# Side-chain changes in a nanobody against a sulfurtransferase

The target is a sulfurtransferase from Gammaproteobacteria.

Target sequence: MTADIAFDAYGFLTDPEAWNEEVAQAIAEKLGLGRLTEDHWNIIGYVREHYLKTGAIHPPEEICHRFHLDKRCIWQLFKGPLELWKVAGLPYPGAEAYTYMADMEPPA

Starting nanobody, numbered sequentially rather than by an antibody scheme: QVQLVESGGGLVQVGGSLRLSCVVSGSDFRIFSIGWYRQAPGKRREMVADIFRGLPPEYAGSVKGRFTISRDNAKKTSYLQMNNVKPEDTGVYYCRLFAVGEYWGQGTQVTVSS

Folding the sequences together gives this model.
């Protein structure tokens, strides 16, 4: 039996194990990102692995630097950290982390 | 069902070389990272080498310069080339990958003899 795919009231996937590439692409289309490129997938996978392993939120600028991309790459590719989190299929991160991601401004 | 099968383990003399392989089957999932961990008796499993897609390989300090990890995305295979092996390299070597989730192989024994 395949588990049902469910999103919470804030639009986050409730079960990270229900995530797959088709789900990620569907979320991306809903967010207006279009077809995900290899740069998108590299970052999505990185964020998923880091969070699922450690529970910590990796800062966007450090991610971009690691992949040798523009320091604003999260905004350029995903429109922001919150959208990245949703596409990566990670659950609601709690009020503090949500506010942190939602209010974060792109670097100058 | 994702399965990881390690091979290439065995007995190797100090200073010698050995090549480990990890074949991933049962899925066409995008593999984000694949790597090698090892566990000596009575010790914790430790990272040896890892490749995250789009990034350079990473190595434990104890193997840097002696071991080389590579991956063949088309064959869904990772290789660990072990050169100039030392007694401390003895242990069970596990393949690990991260895709939709984390997956581990059953391990292959490497024994370095003098």
């Amino acid at each position: 039996m395949t588990a049902d795919i469910a999103f919470d009231a804030y639009g986050f996937l409730t079960d990270p194990e229900a995530w797959n590439e088709e789900v990620a692409q569907a979320i991306a289309e809903k967010l207006g990102l279009g077809r995900l490129t290899e740069d998108h997938w590299n970052i999505i996978g990185y964020v998923r692995e880091h969070y699922l392993k450690t529970g910590a939120i990796h800062p966007p600028e450090e991610i971009c630097h690691r992949f040798h991309l523009d320091k604003r790459c999260i905004w350029q590719l995903f429109k922001g950290p919150l959208e990245l989190w949703k596409v990566a299929g990670l659950p609601y991160p709690g009020a503090e982390a949500y506010t942190y991601m939602a209010d974060m401004e792109p670097p100058a | 069902q994702v399965q990881l099968v390690e091979s290439g383990g065995g007995l190797v003399q100090v200073g010698g070389s050995l090549r480990l392989s990890c074949v991933v089957s049962g899925s066409d999932f995008r593999i984000f990272s694949i790597g090698w961990y090892r566990q000596a008796p009575g010790k914790r499993r430790e990272m040896v080498a890892d490749i995250f897609r789009g990034l350079p390989p990473e190595y434990a300090g104890s193997v840097k310069g002696r071991f080389t990890i590579s991956r063949d995305n088309a064959k869904k295979t990772s290789y660990l080339q072990m050169n100039n092996v030392k007694p401390e390299d003895t242990g069970v070597y596990y393949c690990r990958l991260f895709a939709v989730g984390e997956y581990w192989g059953q391990g292959t024994q490497v024994t370095v003899s003098s």

None of these binders was made or assayed; all structures and effects on binding are computed predictions.

## Round 1: R53Q and F98H

The starting nanobody is the first template. Its R53, in CDR2, forms a salt bridge with target E38 and hydrogen-bonds to N42, while F98, in CDR3, rests against target R48, E49 and L52. Together, R53Q and F98H are predicted to be strongly deleterious. No reliable binding mode emerges, possibly because both a charge pair and a hydrophobic contact are sacrificed.

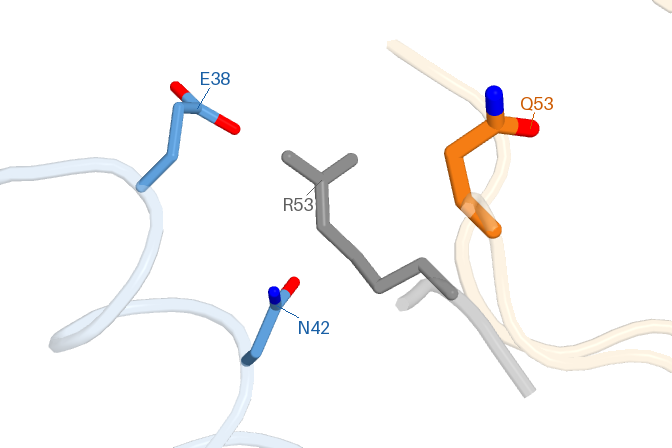
R53Q overlaid on the template's pose near target E38 and N42, with the old side chain gray, the new one orange and target residues blue. Dashes in these pictures mark polar contacts in a single prediction; some don't hold up in repeat predictions, and the text doesn't count them.

## Round 2: R30Y

Binder R30, in CDR1, forms salt bridges with target E21 and E38, lies against W41 and hydrogen-bonds to E21 through its backbone. With R30Y, the modelled interaction gets much weaker and the pose becomes uncertain. Tyrosine is bulky but uncharged, so it probably cannot satisfy these glutamates.

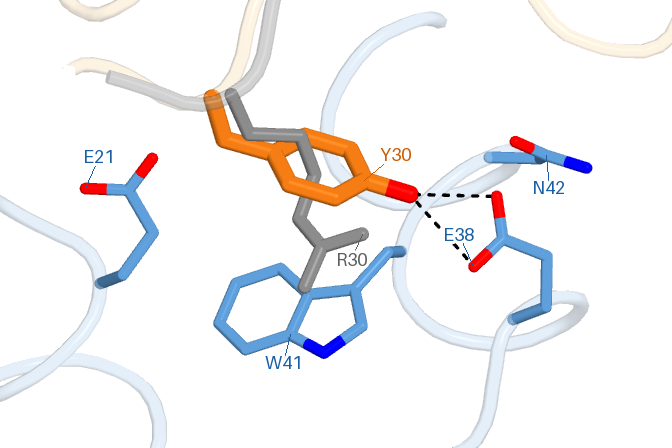
R30Y with target E21, E38, W41 and N42.

## Round 3: S33F and G54S

In CDR1, S33 hydrogen-bonds to target E49; in CDR2, G54 only grazes target N42 and F67. The predicted effect of S33F with G54S is strongly negative, leaving the complex poorly defined. Phenylalanine cannot keep the hydrogen bond, and serine may restrict the loop.

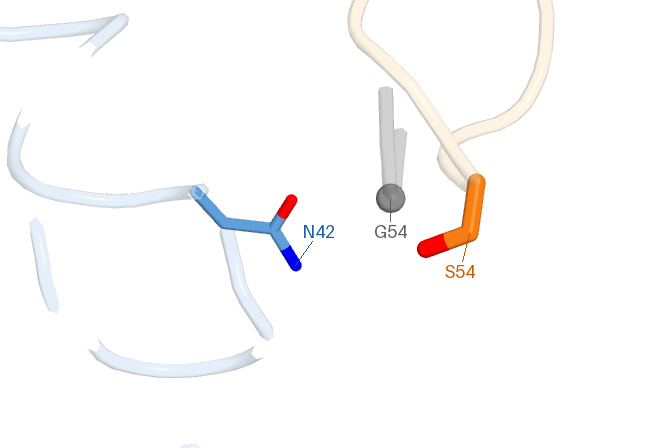
G54S beside target N42.

## Round 4: F32Y and F98L

Binder F32, in CDR1, sits against target W19, W41 and G45, and binder F98 covers target R48, E49 and L52. The variant with F32Y and F98L scores below the template. Y32 gains a hydrogen bond to target E21 but leaves W19, and L98 reaches only E49. Binder R30, S33 and V100 also lose hydrogen bonds, suggesting a generally looser fit.

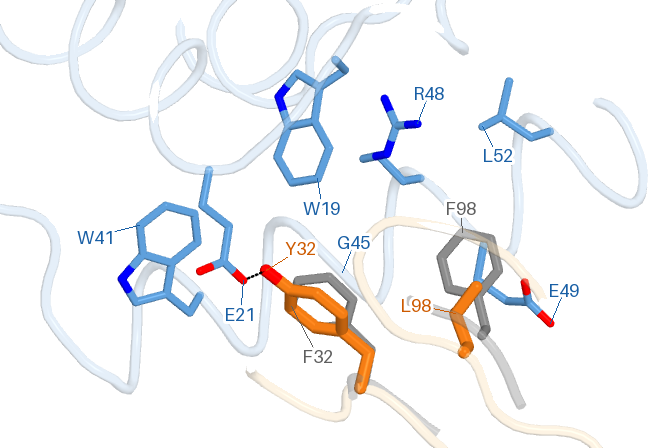
F32Y and F98L with target W19, E21, W41, G45, R48, E49 and L52.

## Round 5: F32Y and R53G

F32Y adds a hydroxyl to the ring beside target W19 and W41, and R53G removes the side chain that engages target E38 and N42. The modelled interaction gets far weaker. No dependable pose is found, plausibly for want of the arginine's salt bridge.

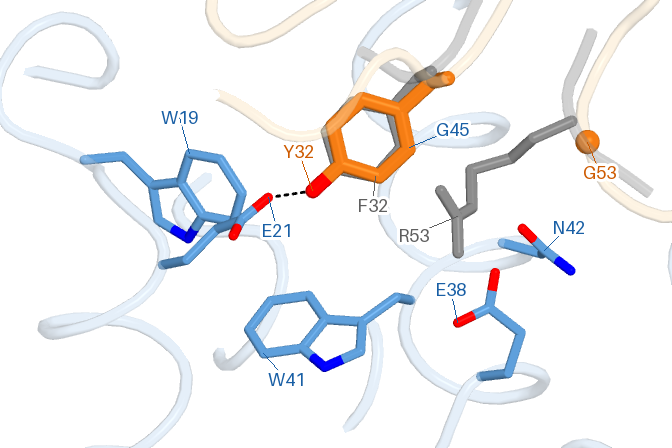
F32Y and R53G with target W19, E21, E38, W41, N42 and G45.

## Round 6: R30S and R53E

R30S and R53E replace both binder arginines that pair with target E38. This is predicted to be highly deleterious, and the nanobody cannot be placed with confidence. An acidic patch now faces a negative charge, which probably repels it.

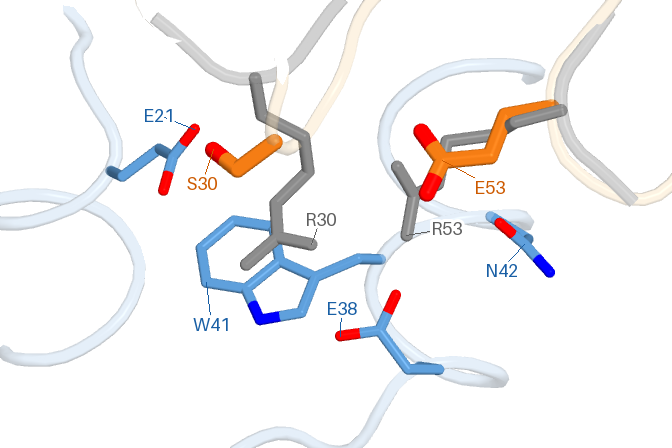
R53E and R30S overlaid on the template's pose near target E21, E38, W41 and N42.

## Round 7: R30V and F52L

R30V replaces the partner of target E21 and E38, while F52L shrinks a CDR2 residue touching target G45, Y46, E49 and F67. The pair scores far below the template, with no settled pose. Given round 2, losing R30 could be explanation enough.

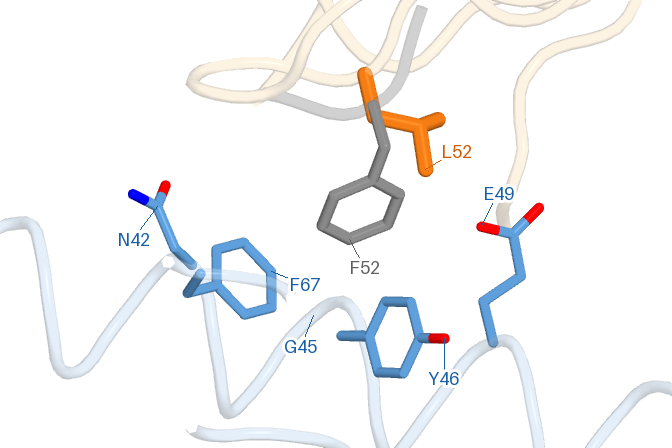
F52L overlaid on the template's pose near target N42, G45, Y46, E49 and F67.

## Round 8: R30Q

R30Q puts a neutral, polar side chain where arginine meets target E21, E38 and W41. Its predicted effect is strongly negative, and the binding mode is unresolved. Glutamine can donate hydrogen bonds, so arginine's charge and reach appear to be what matter.

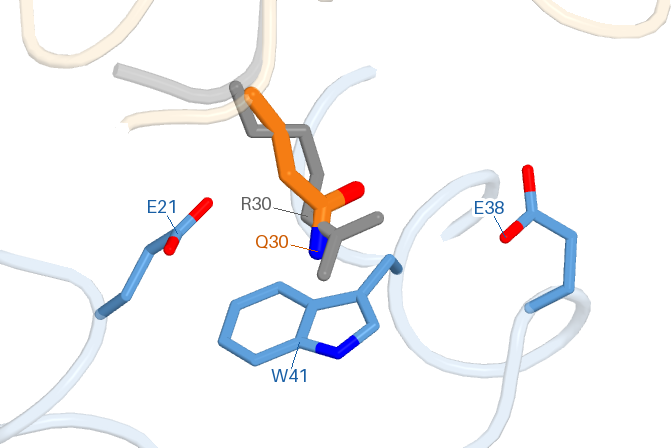
R30Q with target E21, E38 and W41.

## Round 9: S33G and L55F

S33G removes the hydroxyl bonded to target E49, and L55F enlarges a CDR2 residue nestled against target Y46, R66 and F67. The modelled interaction becomes much weaker. With no trustworthy pose, the lost bond and crowding by the ring both remain possible causes.

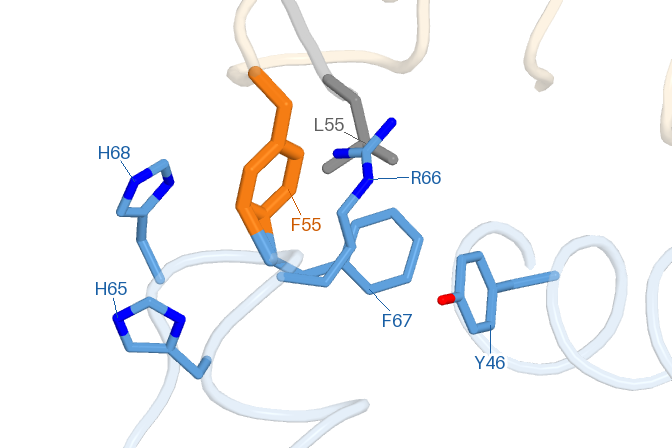
L55F with target Y46, H65, R66, F67 and H68.

## Round 10: V100T

Binder V100, in CDR3, touches target W19 and makes a backbone hydrogen bond with R48. V100T is predicted to be beneficial and becomes the template. Threonine keeps these contacts and adds target N20. It has valine's branched shape, and its hydroxyl may better suit this partly polar loop.

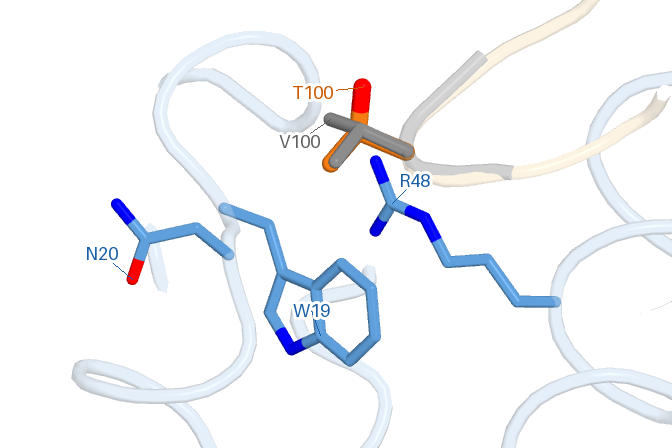
V100T with target W19, N20 and R48.

## Round 11: F52H and T100V

F52H alters the ring now lying against target G45, Y46 and F67, and T100V restores valine beside target W19, N20 and R48. The combination is predicted to be about neutral, so the template stays. H52 hydrogen-bonds to the backbone of target Y46 but loses G45 and F67, while V100 keeps threonine's contacts. Since threonine was favored in round 10, a gain from histidine may offset the reversion.

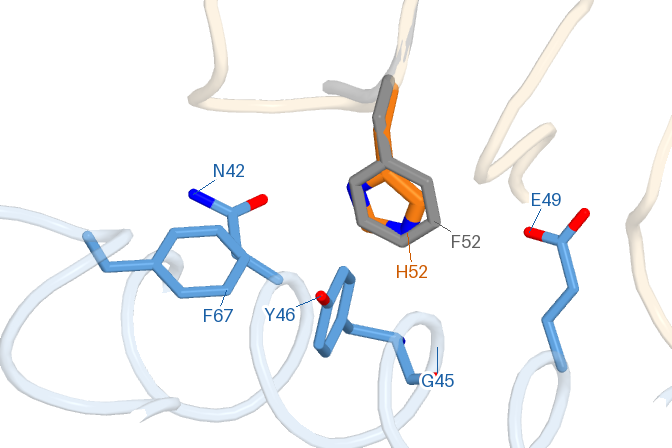
F52H with target N42, G45, Y46, E49 and F67.

## Round 12: F52T and F98S

F52T removes the ring beside target G45, Y46 and F67, and F98S the ring beside target R48, E49 and L52. The predicted effect is severely negative. No credible complex forms, probably because these small side chains bury too little of the helical surface.

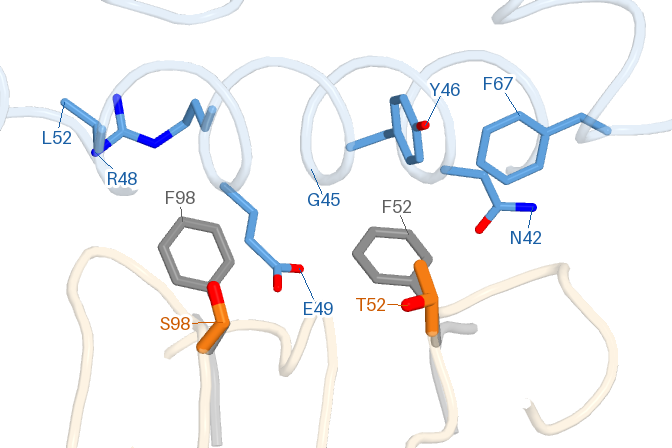
F52T and F98S with target N42, G45, Y46, R48, E49, L52 and F67.

## Round 13: F29H and F52H

Binder F29, in CDR1, has no consistent target contact, whereas F52 meets target G45, Y46 and F67. With F29H and F52H, the modelled interaction gets stronger, and both enter the template. H29 hydrogen-bonds to target E21. H52 retains the old ring's contacts and bonds to the backbone of target N42, although binder R53 no longer rests against N42. Either polar ring could account for the gain.

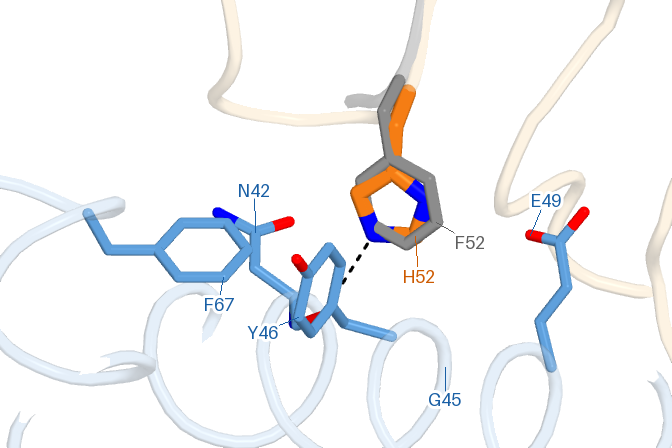
F52H with target N42, G45, Y46, E49 and F67.

## Round 14: R53L and L55V

R53L replaces the partner of target E38, and L55V shortens the side chain against target Y46, R66 and F67. This variant scores far below the template. The pose shifts: L53 only skims target N42 and F67, V55 loses Y46, and binder H52 leaves G45. CDR2 seems poorly anchored without the charge and leucine's reach.

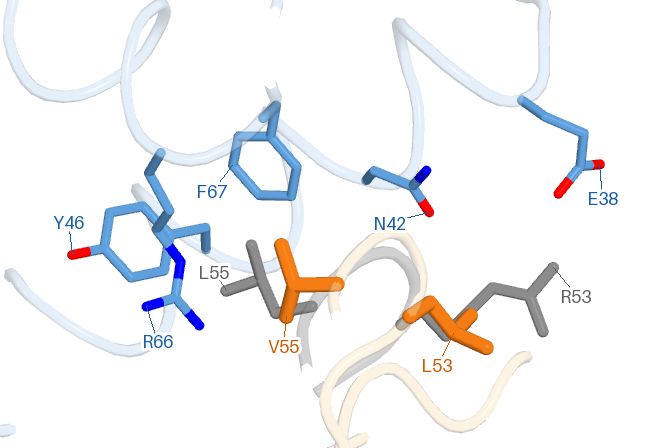
L55V and R53L with target E38, N42, Y46, R66 and F67.

## Round 15: R53N and G54K

R53N removes the arginine paired with target E38, while G54K adds a positive charge next door, where glycine brushes target N42 and F67. The pair is predicted to be strongly deleterious. K54 lies against N42 and F67 without restoring the salt bridge, N53 makes little contact, and binder H52 loses target N42, G45 and F67. The charge apparently needs precise placement.

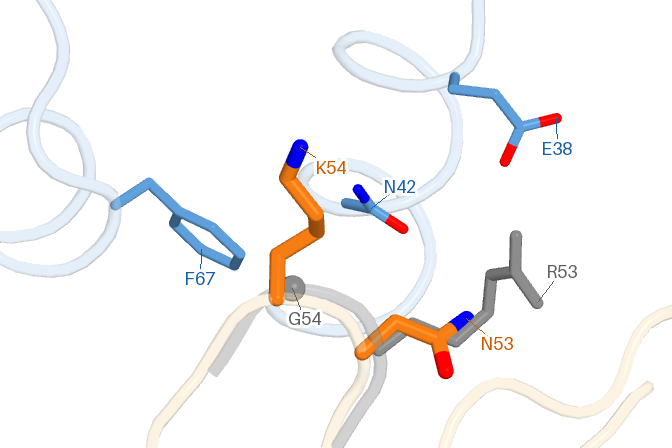
R53N and G54K with target E38, N42 and F67.

## Round 16: F32Y and S33Y

Binder F32 contacts target W19, W41 and G45, and S33 hydrogen-bonds to target E49. The predicted effect of F32Y with S33Y is positive, and both are carried forward. Y32 keeps its contacts and adds a hydrogen bond to target E21, while Y33 leans against E49. Binder H52 trades target N42, G45 and F67 for contact and a hydrogen bond with E49, and binder R53 again rests against N42. Histidine may thus take over serine's role, though neither tyrosine can be credited alone.

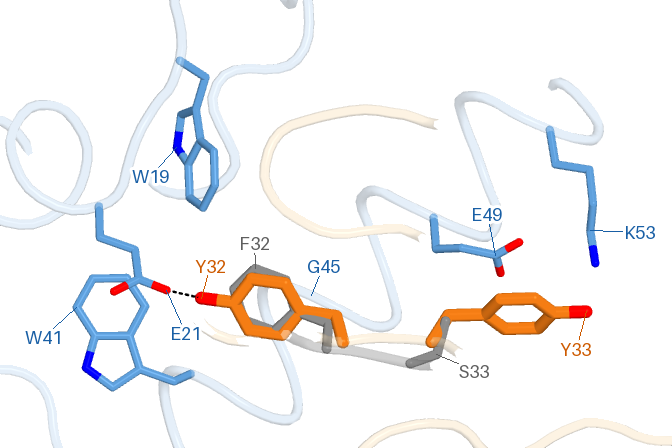
F32Y and S33Y with target W19, E21, W41, G45, E49 and K53.

## Round 17: Y33H and E58F

Y33H shrinks the ring against target E49, and E58F replaces the CDR2 glutamate paired with target R66. The modelled interaction gets far weaker, and the pose is indeterminate. The lost salt bridge is a plausible cause, but histidine may contribute.

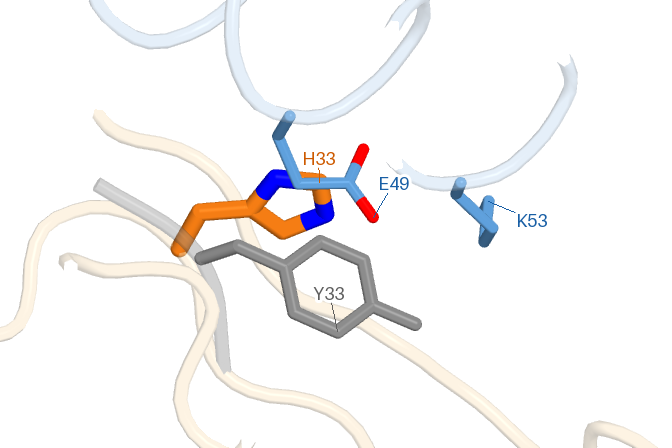
Y33H overlaid on the template's pose near target E49 and K53.

## Round 18: R53K and R96K

Binder R53 engages target E38 and N42; R96, in CDR3, pairs with target E49 and lies near the like-charged target K53. Together, R53K and R96K score far below the template, without a reliable pose. Charge is conserved, so arginine's longer reach and forked hydrogen bonding probably matter at one or both sites.

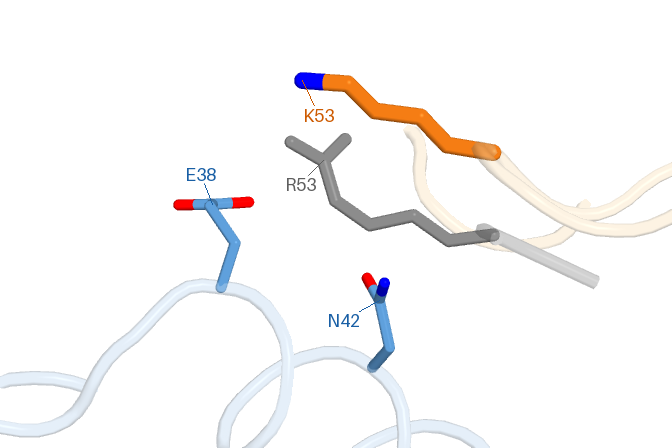
R53K overlaid on the template's pose near target E38 and N42.

## Round 19: R30Y and G54E

R30Y replaces the arginine at target E21, E38 and W41, and G54E adds an acid where glycine lightly contacts target N42 and F67. The predicted effect is strongly negative, with the nanobody's position uncertain. R30Y alone behaved similarly, so little can be inferred about G54E.

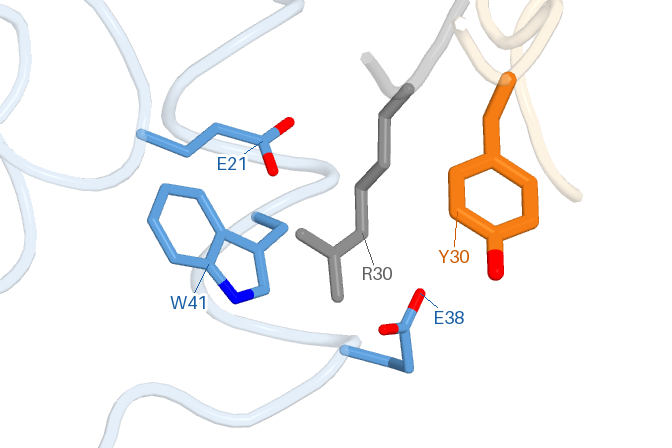
R30Y overlaid on the template's pose near target E21, E38 and W41.

## The final design

The best design is the round 16 template, carrying F29H, F32Y, S33Y, F52H and V100T. It scores far above the starting nanobody, and its interface is predicted with confidence.

Final sequence: QVQLVESGGGLVQVGGSLRLSCVVSGSDHRIYYIGWYRQAPGKRREMVADIHRGLPPEYAGSVKGRFTISRDNAKKTSYLQMNNVKPEDTGVYYCRLFATGEYWGQGTQVTVSS

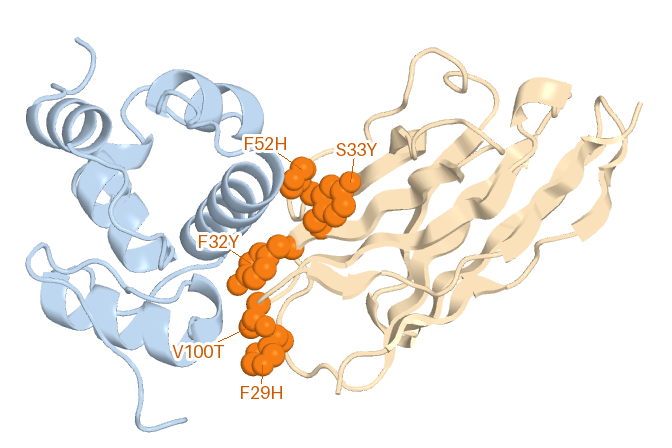
The final complex, with the target pale blue, the binder pale orange and side chains differing from the start as orange spheres.

## What the predictions favor

The predictions favor arginines facing the target's glutamates. Binder R30, at target E21 and E38, has the clearest support from single changes. Binder R53, at target E38 and N42, also appears important: every variant lacking it scores far lower, though each carries a second change. Binder R96 and E58 complete the charge pairing at target E49 and R66, with thinner evidence.

Between these anchors, the models favor rings, often with a polar group: binder Y32 at target W19, W41 and E21, Y33 and H52 at target E49, and F98 along target R48, E49 and L52. Binder L55 suits target Y46, R66 and F67, and the small, branched T100 suits target W19 and N20. Binder H29 is retained but has no clear final contact.

The predictions argue against neutralizing or reversing the arginines, assuming lysine can replace them, or trading the rings at 52 and 98 for non-aromatic side chains. They offer no support for altering binder G54 or L55, although these too were changed only alongside other positions.